The target was 6-carboxy-5,6,7,8-tetrahydropterin synthase from Chromatiaceae.

Target sequence: MAWRVGSSRGGRTHPRRTGGGHERRFGLAEQTLTRIEISKDYLNFSAGHFTIFSATERENLHGHNFQVRCAVTAAVGPNGLAFDYVELKQVLKALCDTFDEQLLLPELSPYLRLERQQGQVVALFADERMTFLERDVLLLPIRNVTIEELAPLLLERLRDRPELADMRLQRIELGVSSGSGQWAVASSGPPQIGS

Starting nanobody, numbered sequentially along the chain: EVQLVESGGGLVQPGGSLRLSCAASGVTVSNMVGGWFRQAPGKGREFVATHYGARSGGRTNYADSVKGRFTISRDNAGNSVYLQMNSLRAEDTAVYYCLFLPLIARISSGNWRYWGQGTQVTVSS

Computed backbone of the complex, before any changes:
């Protein structure tokens, strides 16, 4: 009867001092998190749209001056600064400008078929046909051009900006209004945004 | 050139399952909205599902008609999006088309504007 030897190759491992970082897993460095709101009148865009209600009902084409606001949560550094406010405002302004003076059309609508042909966009709704110059139209990966769909879209677009990487933001909230005091706000959850 | 290639369709009995695949080449899609539309005979194209990119934590949207039965997923390393279809019904019979949409504000680009042949899903006894 042979006993099985427990160790294999290199089975003898010298206990080592676990250095580096171990003493820090419970030595919490308190960071003050501050929520900073940015709501400037110039963070807006004027755009045309229509809301679609069903296979046979939509609004007439019209426009809004959409307002945008942003709140971010960040740690305050040792010098009392969280991040460059000017840079965030510039990024938000650039985002708004990309939507300005455009007709917004929803690529994911179940009721609106969009065709793109040589500088034209053709929108088909029920028996109706609308034709626009491509330069006047912004095609959006949303189901309906509503503030509820614009807010998460703009949040995703903002989060893709490389300028935000250096800001170390833990939470981003982005709000959109069509100007009547109603706001739709989309937010990123802290654990899934990465570090 | 940009290509989107759908696969995984077929004939299946009601209550069965299929998994559709869409592979993109000629463009990196990790920061695009990935999604699926379908077109049943005699009907227009219908939204099915979208999957936002990795920065969104994989946020998804579904048509009400497929919620709870279909699951969209993504493999950014393989430049692909998938649609797992469970509990299939006759009403799910359609050609399924994939898409990738950039979040850019001015001009959509690439072959996502060129609808391919799609992949046929037929649910019948």

Nothing was measured experimentally: all structures and binding effects are computational predictions.

## Trial 1: positions 50, 59 and 113

The binder received tyrosine in place of Thr50, serine in place of Arg59 and lysine in place of Arg113. The old residues had, respectively, touched target Leu108, touched target Pro152 and formed a salt bridge with target Glu107.

Predicted binding went down against the starting design, which remained the baseline. The variant could not be placed reliably on the target, leaving the cause unclear.

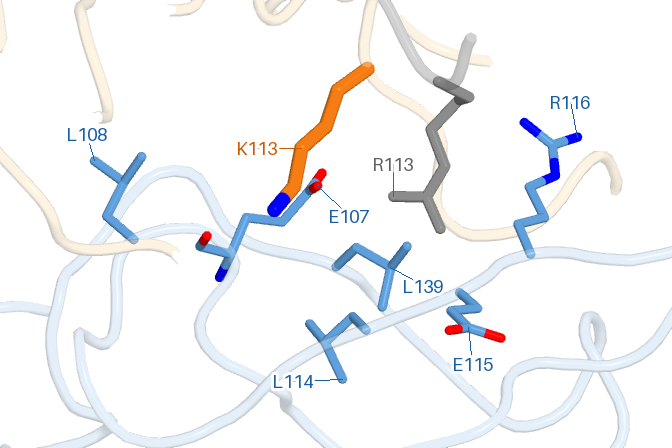
Lysine in place of Arg113, overlaid on the earlier pose near target Glu107, with old side chains gray, new ones orange and target residues blue. Only one of the repeated predictions is pictured each time, with dashes for its possible hydrogen bonds; only those that persist from model to model count as bonds in the text.

## Trial 2: positions 55 and 107

Leucine went in place of Arg55 in CDR2, and proline in place of Ile107 in CDR3. The arginine had hydrogen-bonded to target Arg159 and touched Asp160; the isoleucine had only grazed target Arg116 and Glu134.

Carrying these mutations, the binder was predicted to attach much more firmly, and it became the baseline. Leu55 made little contact, but Pro107 nestled against target Val121, Glu134, Val137 and Leu139, with a backbone hydrogen bond to Arg116. Binder Asn31 also reached target Asp160. Proline's rigid ring may have settled the loop onto these largely nonpolar strands, though neither mutation was tested alone.

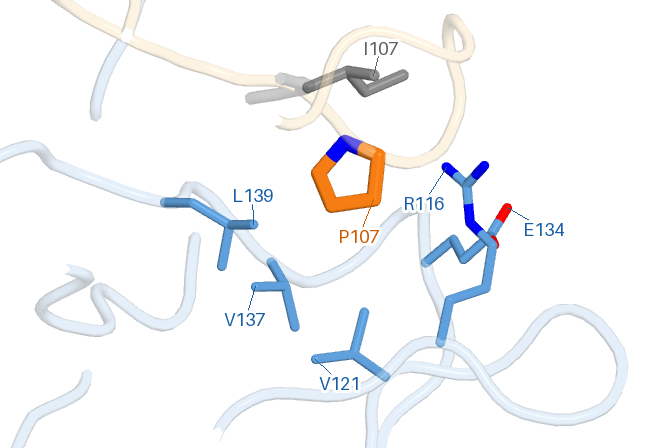
Proline in place of Ile107 near target Val121, Val137 and Leu139, with the old binder overlaid on the new pose.

## Trial 3: positions 55, 106 and 107

This trial put proline in place of Leu55, histidine in place of Arg106 and isoleucine in place of Pro107. Leu55 had skimmed target Glu156, Arg106 had bonded to the target's Thr98 backbone and touched Leu138, and Pro107 had covered the nonpolar strands.

The combination seemed strongly unfavorable to predicted binding. Pro55 hydrogen-bonded to target Arg159, but His106 made no lasting contact and Ile107 kept only target Leu139. A loosened CDR3 was the likely cost.

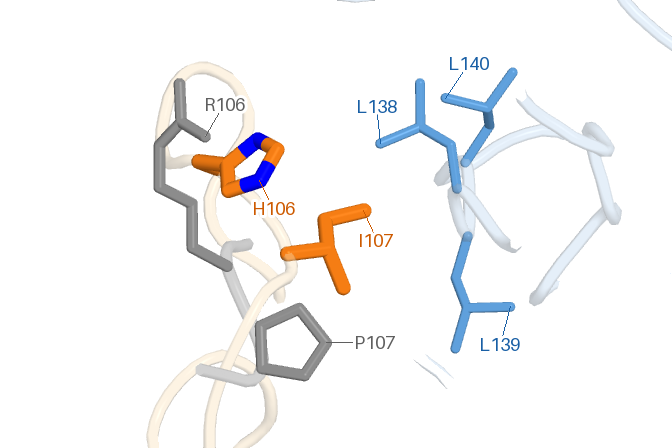
Isoleucine in place of Pro107 and histidine in place of Arg106 near target Leu138 and Leu139, with the old binder overlaid on the new pose.

## Trial 4: positions 31, 103 and 112

The mutations were tyrosine in place of Asn31, glutamate in place of Leu103 and histidine in place of Trp112. Asn31 had bonded to target Asp160, Leu103 had rested on target Leu153, Glu156 and Arg157, and Trp112 had covered target Glu115, Arg116, Val121 and Leu139.

Computed binding fell far below the baseline, and no dependable pose emerged. Making two hydrophobic anchors more polar, one with a negative charge near target Glu156, was a plausible cause.

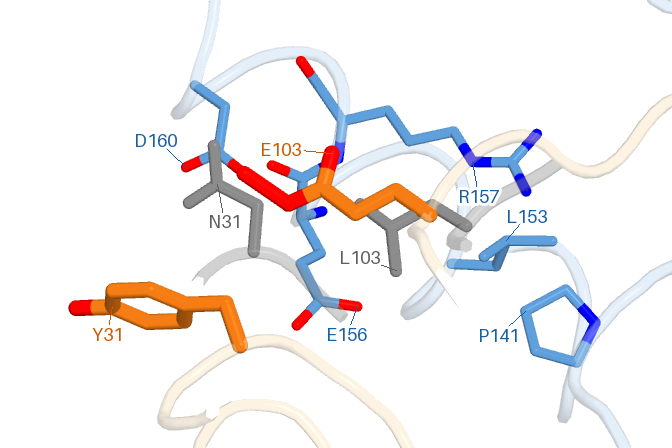
Glutamate in place of Leu103 and tyrosine in place of Asn31, with target Leu153, Glu156 and Asp160.

## Trial 5: positions 31 and 52

Arginine went in place of Asn31, the partner of target Asp160, and phenylalanine in place of Tyr52, which had brushed target Leu108, Pro141, Arg143 and Glu149.

With this pair, the binder was expected to attach less firmly. Arg31 formed a salt bridge with target Asp160, while Phe52 only grazed Pro141 and binder Pro107 lost target Val137. These small losses may have outweighed the charge pair, but the contacts gave no clear explanation.

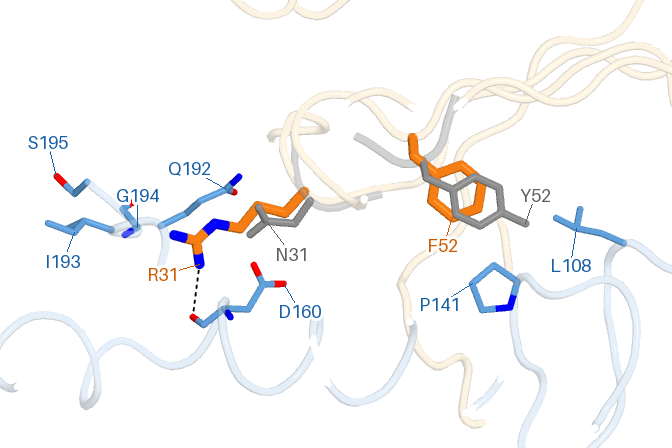
Arginine in place of Asn31 and phenylalanine in place of Tyr52, with target Asp160 and Pro141.

## Trial 6: positions 31, 33 and 113

The binder took aspartate in place of Asn31, threonine in place of Val33 and glutamine in place of Arg113. Asn31 had bonded to target Asp160, Val33 had leaned on target Pro141, and Arg113 had engaged target Glu107 and the Leu114 backbone.

In the model, these mutations were highly unfavorable to binding. Asp31 sat near the like-charged target Asp160, Thr33 made only glancing contacts, and Gln113 hydrogen-bonded to target Glu107. Charge repulsion and poorer nonpolar packing probably both contributed.

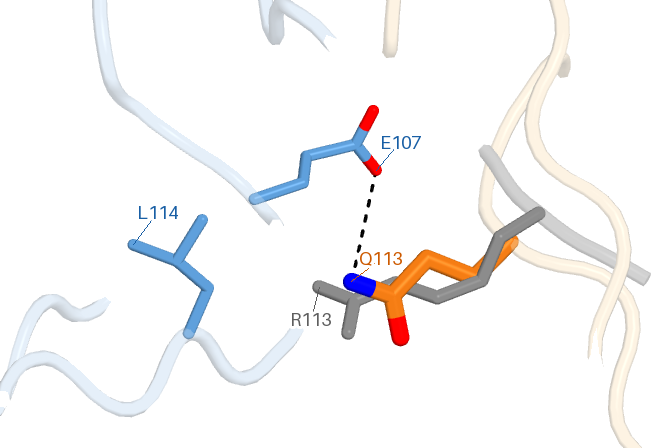
Glutamine in place of Arg113, with target Glu107 and Leu114.

## Trial 7: positions 55 and 107

Glycine went in place of the lightly engaged Leu55, and valine in place of Pro107, which had lain against target Val121, Glu134, Val137 and Leu139.

Predicted binding dropped relative to the baseline. Gly55 hydrogen-bonded to target Arg159. Val107 kept most of proline's neighbors but lost target Val137 and the backbone bond to Arg116, suggesting that loop shape mattered as well as hydrophobicity.

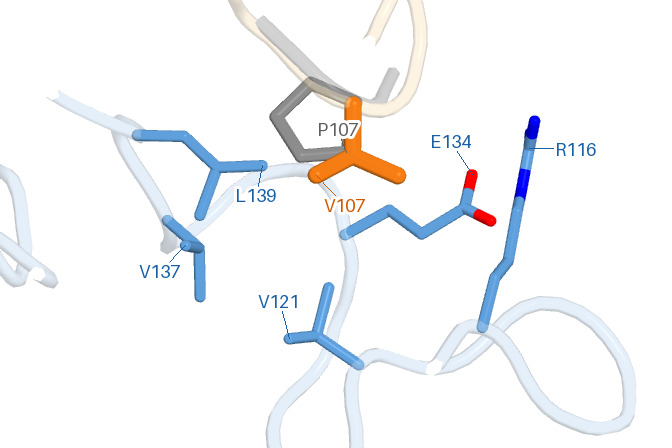
Valine in place of Pro107, with target Arg116, Val121, Val137 and Leu139.

## Trial 8: positions 50, 112 and 113

This trial put alanine in place of Thr50, arginine in place of Trp112 and lysine in place of Arg113. Their predecessors had contacted target Leu108, the target surface around Val121 and Leu139, and target Glu107, respectively.

The resulting binder was predicted to hold less firmly. Ala50 scarcely reached target Leu108 and Lys113 kept the salt bridge, but Arg112 found no stable partner. Losing the broad aromatic ring was the likeliest penalty.

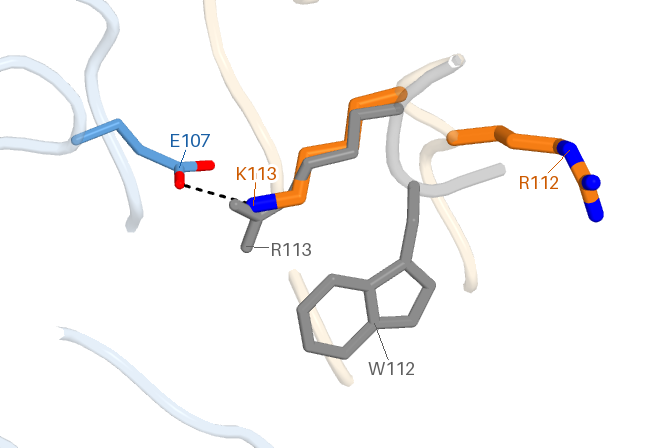
Arginine in place of Trp112 and lysine in place of Arg113, with target Glu107 and the old binder overlaid on the new pose.

## Trial 9: positions 110 and 112

Arginine went in place of Gly110, which had skimmed target Arg116, and phenylalanine in place of Trp112, which had spanned target Glu115, Arg116, Val121 and Leu139.

The pair appeared unfavorable to modelled binding. Arg110 made no persistent contact, and Phe112 reached only target Leu139. The smaller ring apparently could not cover the same surface, although removing a flexible glycine may also have disturbed the loop.

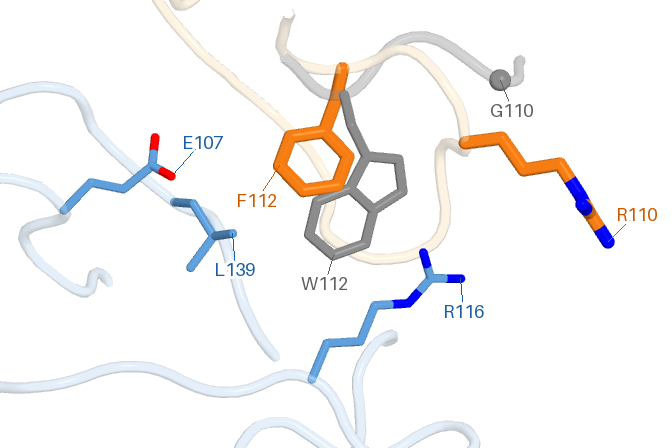
Phenylalanine in place of Trp112 and arginine in place of Gly110 near target Arg116 and Leu139, with the old binder overlaid on the new pose.

## Trial 10: positions 31, 106 and 113

The mutations were arginine in place of Asn31, lysine in place of Arg106 and glycine in place of Arg113. The old residues had bonded, respectively, to target Asp160, the target's Thr98 backbone, and target Glu107 and Leu114.

Predicted binding went up, and this design became the baseline. Arg31 formed a salt bridge with target Asp160. Lys106 touched target Leu138 and hydrogen-bonded to Gln102 and the backbone of Arg135 and Val137. These gains plausibly outweighed losing the Arg113 salt bridge and Pro107's backbone bond, neither of which proved essential. Arg31 had also appeared in the fifth trial, so it did not guarantee a gain.

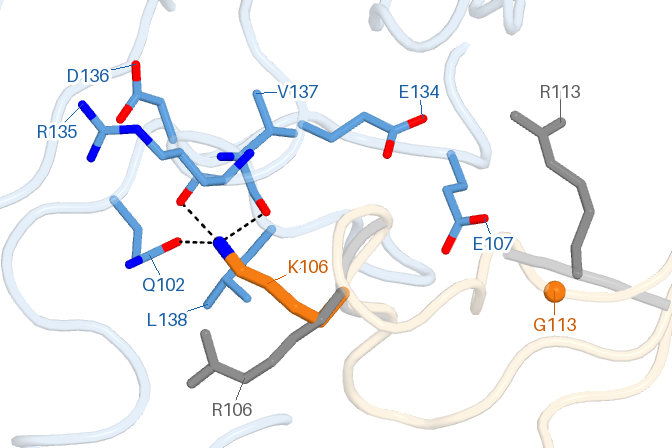
Lysine in place of Arg106 and glycine in place of Arg113, with target Gln102, Glu107, Arg135 and Val137.

## Trial 11: positions 104, 106 and 112

The binder received glutamine in place of Ile104, tryptophan in place of Lys106 and glutamate in place of Trp112. Ile104 had sat among target Thr98, Phe99, Leu138 and Arg157, Lys106 had bonded to the target's backbone, and Trp112 had lain across target Val121 and Leu139.

So altered, the binder was expected to attach far less firmly, and its pose was uncertain. Removing two hydrophobic anchors and lysine's hydrogen-bonding amine together probably undermined CDR3.

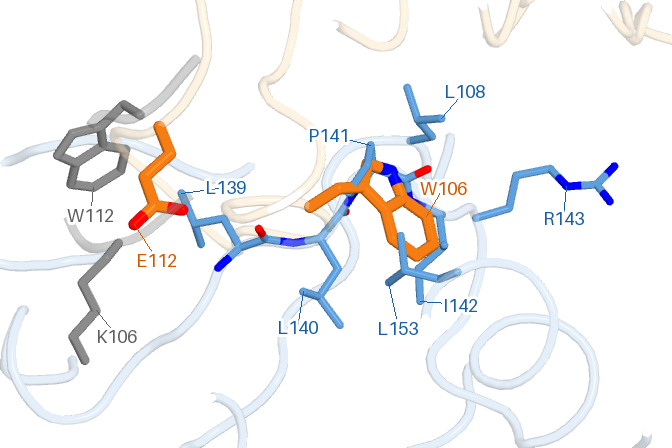
Tryptophan in place of Lys106 and glutamate in place of Trp112, overlaid on the earlier pose with target Leu139 and Pro141.

## Trial 12: positions 103 and 108

Aspartate went in place of Leu103, which had rested on the target helix bearing Leu153, Glu156 and Arg157. Glycine went in place of Ser108, which had touched target Glu134 and Arg135.

The change seemed very unfavorable to computed binding. Asp103 gained a salt bridge with target Arg157 but lost Leu153 and sat near the negative Asp160, while Gly108 made only faint contacts. The charge pair probably could not repay the lost nonpolar packing.

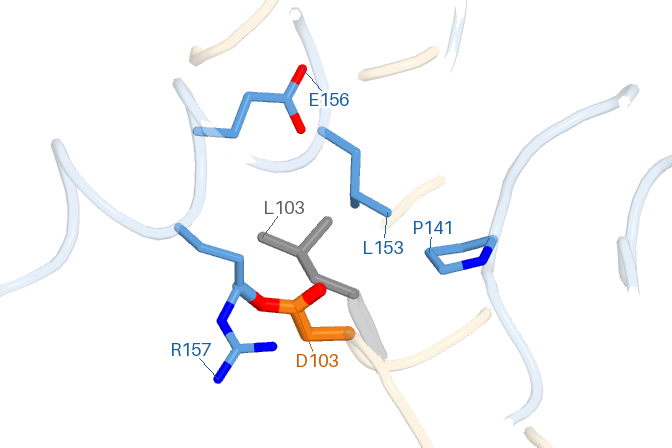
Aspartate in place of Leu103, with target Leu153, Glu156 and Arg157.

## Trial 13: positions 52, 59 and 107

This trial put histidine in place of Tyr52, lysine in place of Arg59 and glutamate in place of Pro107. The first two had just brushed target Pro141 and Pro152, respectively; Pro107 had fitted against target Val121, Glu134, Val137 and Leu139.

Modelled binding fell steeply from the baseline, with no trustworthy pose. The new glutamate was the main suspect, since it would bring negative charge to a greasy surface beside target Glu134.

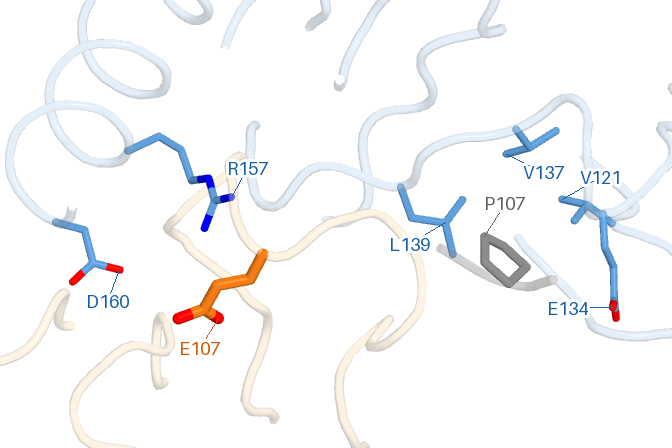
Glutamate in place of Pro107, overlaid on the earlier pose with target Val121, Glu134, Val137 and Leu139.

## Trial 14: positions 56, 101 and 102

The binder took glycine in place of Ser56, isoleucine in place of Leu101 and leucine in place of Pro102. Ser56 had bonded to target Glu156, Leu101 had touched target Glu107, Leu108 and Pro141, and Pro102 had grazed that same Pro141.

This variant was predicted to attach much less firmly. Gly56 lost the hydrogen bond, Ile101 kept leucine's partners and Leu102 remained peripheral. The contacts hardly explained so large a drop, though losing proline may have relaxed CDR3.

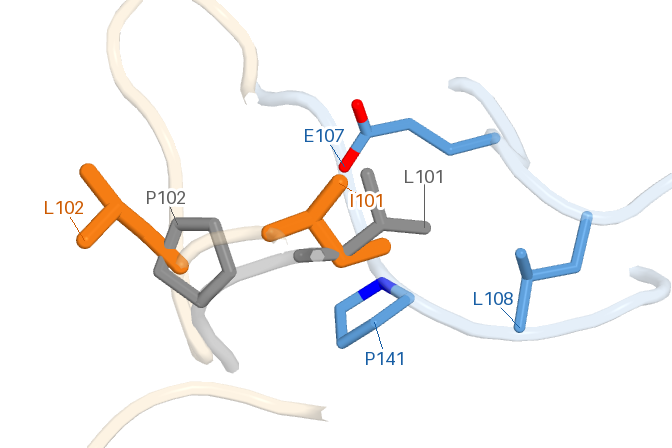
Isoleucine in place of Leu101 and leucine in place of Pro102, with target Glu107, Leu108 and Pro141.

## Trial 15: positions 99 and 108

Arginine went in place of Leu99, which had touched target Leu108, and asparagine in place of Ser108, which had touched target Glu134 and Arg135.

The pair appeared inconsequential for predicted binding and was not kept. Arg99 traded its nonpolar contact for a salt bridge with target Glu107, perhaps an even exchange, and Asn108 retained serine's partners.

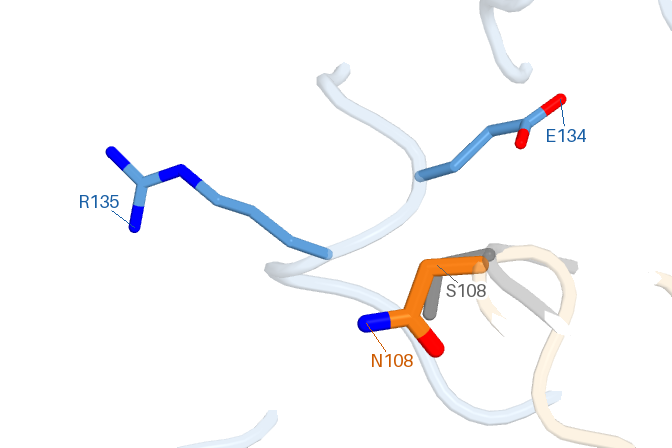
Asparagine in place of Ser108, with target Glu134 and Arg135.

## Trial 16: positions 104 and 107

The mutations were leucine in place of Ile104, which had contacted target Thr98, Phe99, Leu138 and Arg157, and isoleucine in place of Pro107, which had covered the strands around target Val121 and Val137.

Computed binding declined against the baseline. Leu104 lost target Thr98, Ile107 lost target Val121 and Val137, and binder Trp112 slipped off target Glu115 and Val121. The shape of these side chains seemed to matter, since all were nonpolar.

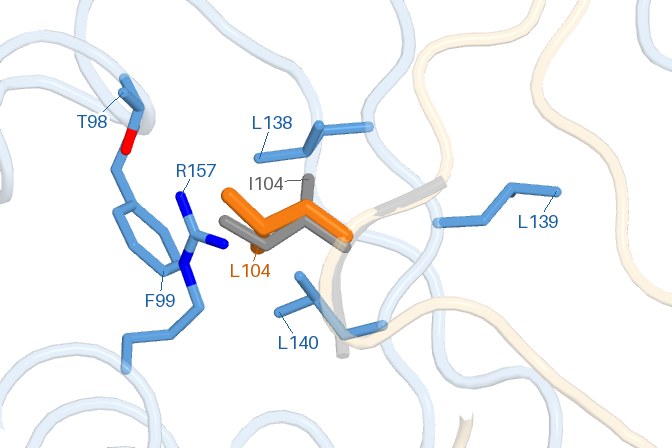
Leucine in place of Ile104, with target Thr98, Phe99, Leu138 and Arg157.

## Trial 17: positions 55 and 108

Aspartate went in place of Leu55, which had skimmed target Glu156 and Asp160, and asparagine in place of Ser108, the neighbor of target Glu134 and Arg135.

Carrying both, the binder was predicted to attach more firmly, and it became the baseline. Asp55 only grazed target Arg159, and Asn108 kept Glu134. Elsewhere, binder Phe47, Tyr52 and Arg59 gained contacts with target Arg143, Glu156 and Ser187, respectively, while Thr50 and Lys106 lost some. A polar residue may have suited the exposed position 55, but the local contacts did not settle the reason.

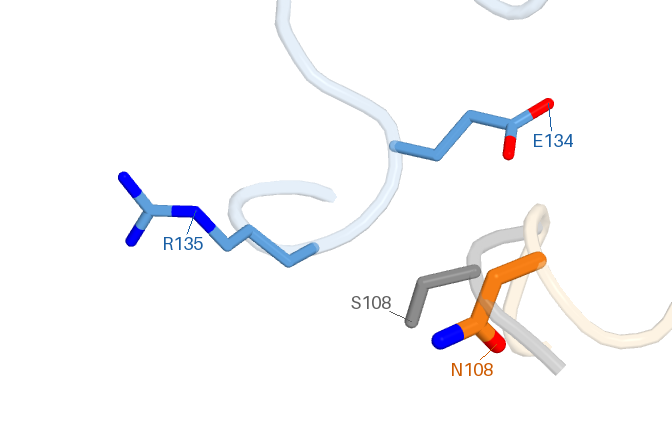
Asparagine in place of Ser108, with target Glu134 and Arg135.

## The resulting design and the target's preferences

The best design carried Arg31, Asp55, Lys106, Pro107, Asn108 and Gly113. It had a confidently modelled interface and was predicted to bind far better than the start.

Final sequence: EVQLVESGGGLVQPGGSLRLSCAASGVTVSRMVGGWFRQAPGKGREFVATHYGADSGGRTNYADSVKGRFTISRDNAGNSVYLQMNSLRAEDTAVYYCLFLPLIAKPNSGNWGYWGQGTQVTVSS

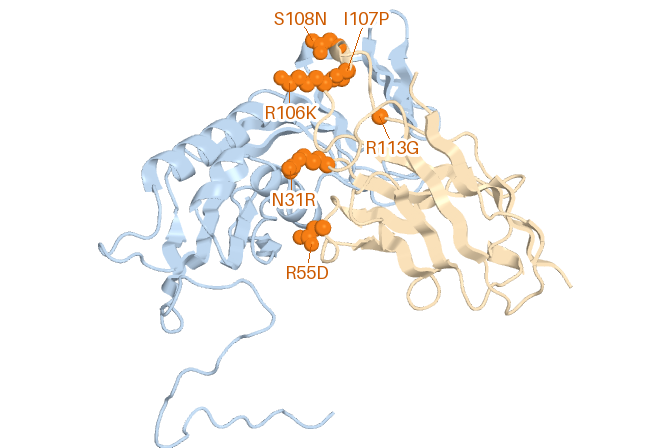
The final complex, with the target pale blue, the binder pale orange and side chains differing from the start as orange spheres.

The predictions favored a closely fitting, hydrophobic CDR3, though most evidence came from combined mutations. They favored leucine at binder position 103 against the target's Leu153 helix, isoleucine at 104 against target Phe99 and Leu138, and proline at 107 and tryptophan at 112 over target Val121 and Leu139. Binder Ala105 added a backbone hydrogen bond to Leu139, while nonpolar Val33, Phe37, Phe47, Leu99 and Leu101 covered the area around target Leu108 and Pro141.

At the edges, the favored design had arginine at 31 facing target Asp160, lysine at 106 beside target Leu138, and small polar residues at 55 and 108; it needed no side chain at 113. The predictions argued against negative charge near target Asp160 or Glu134, against smaller, polar or differently shaped residues at the hydrophobic anchors, and against sacrificing those anchors for a salt bridge.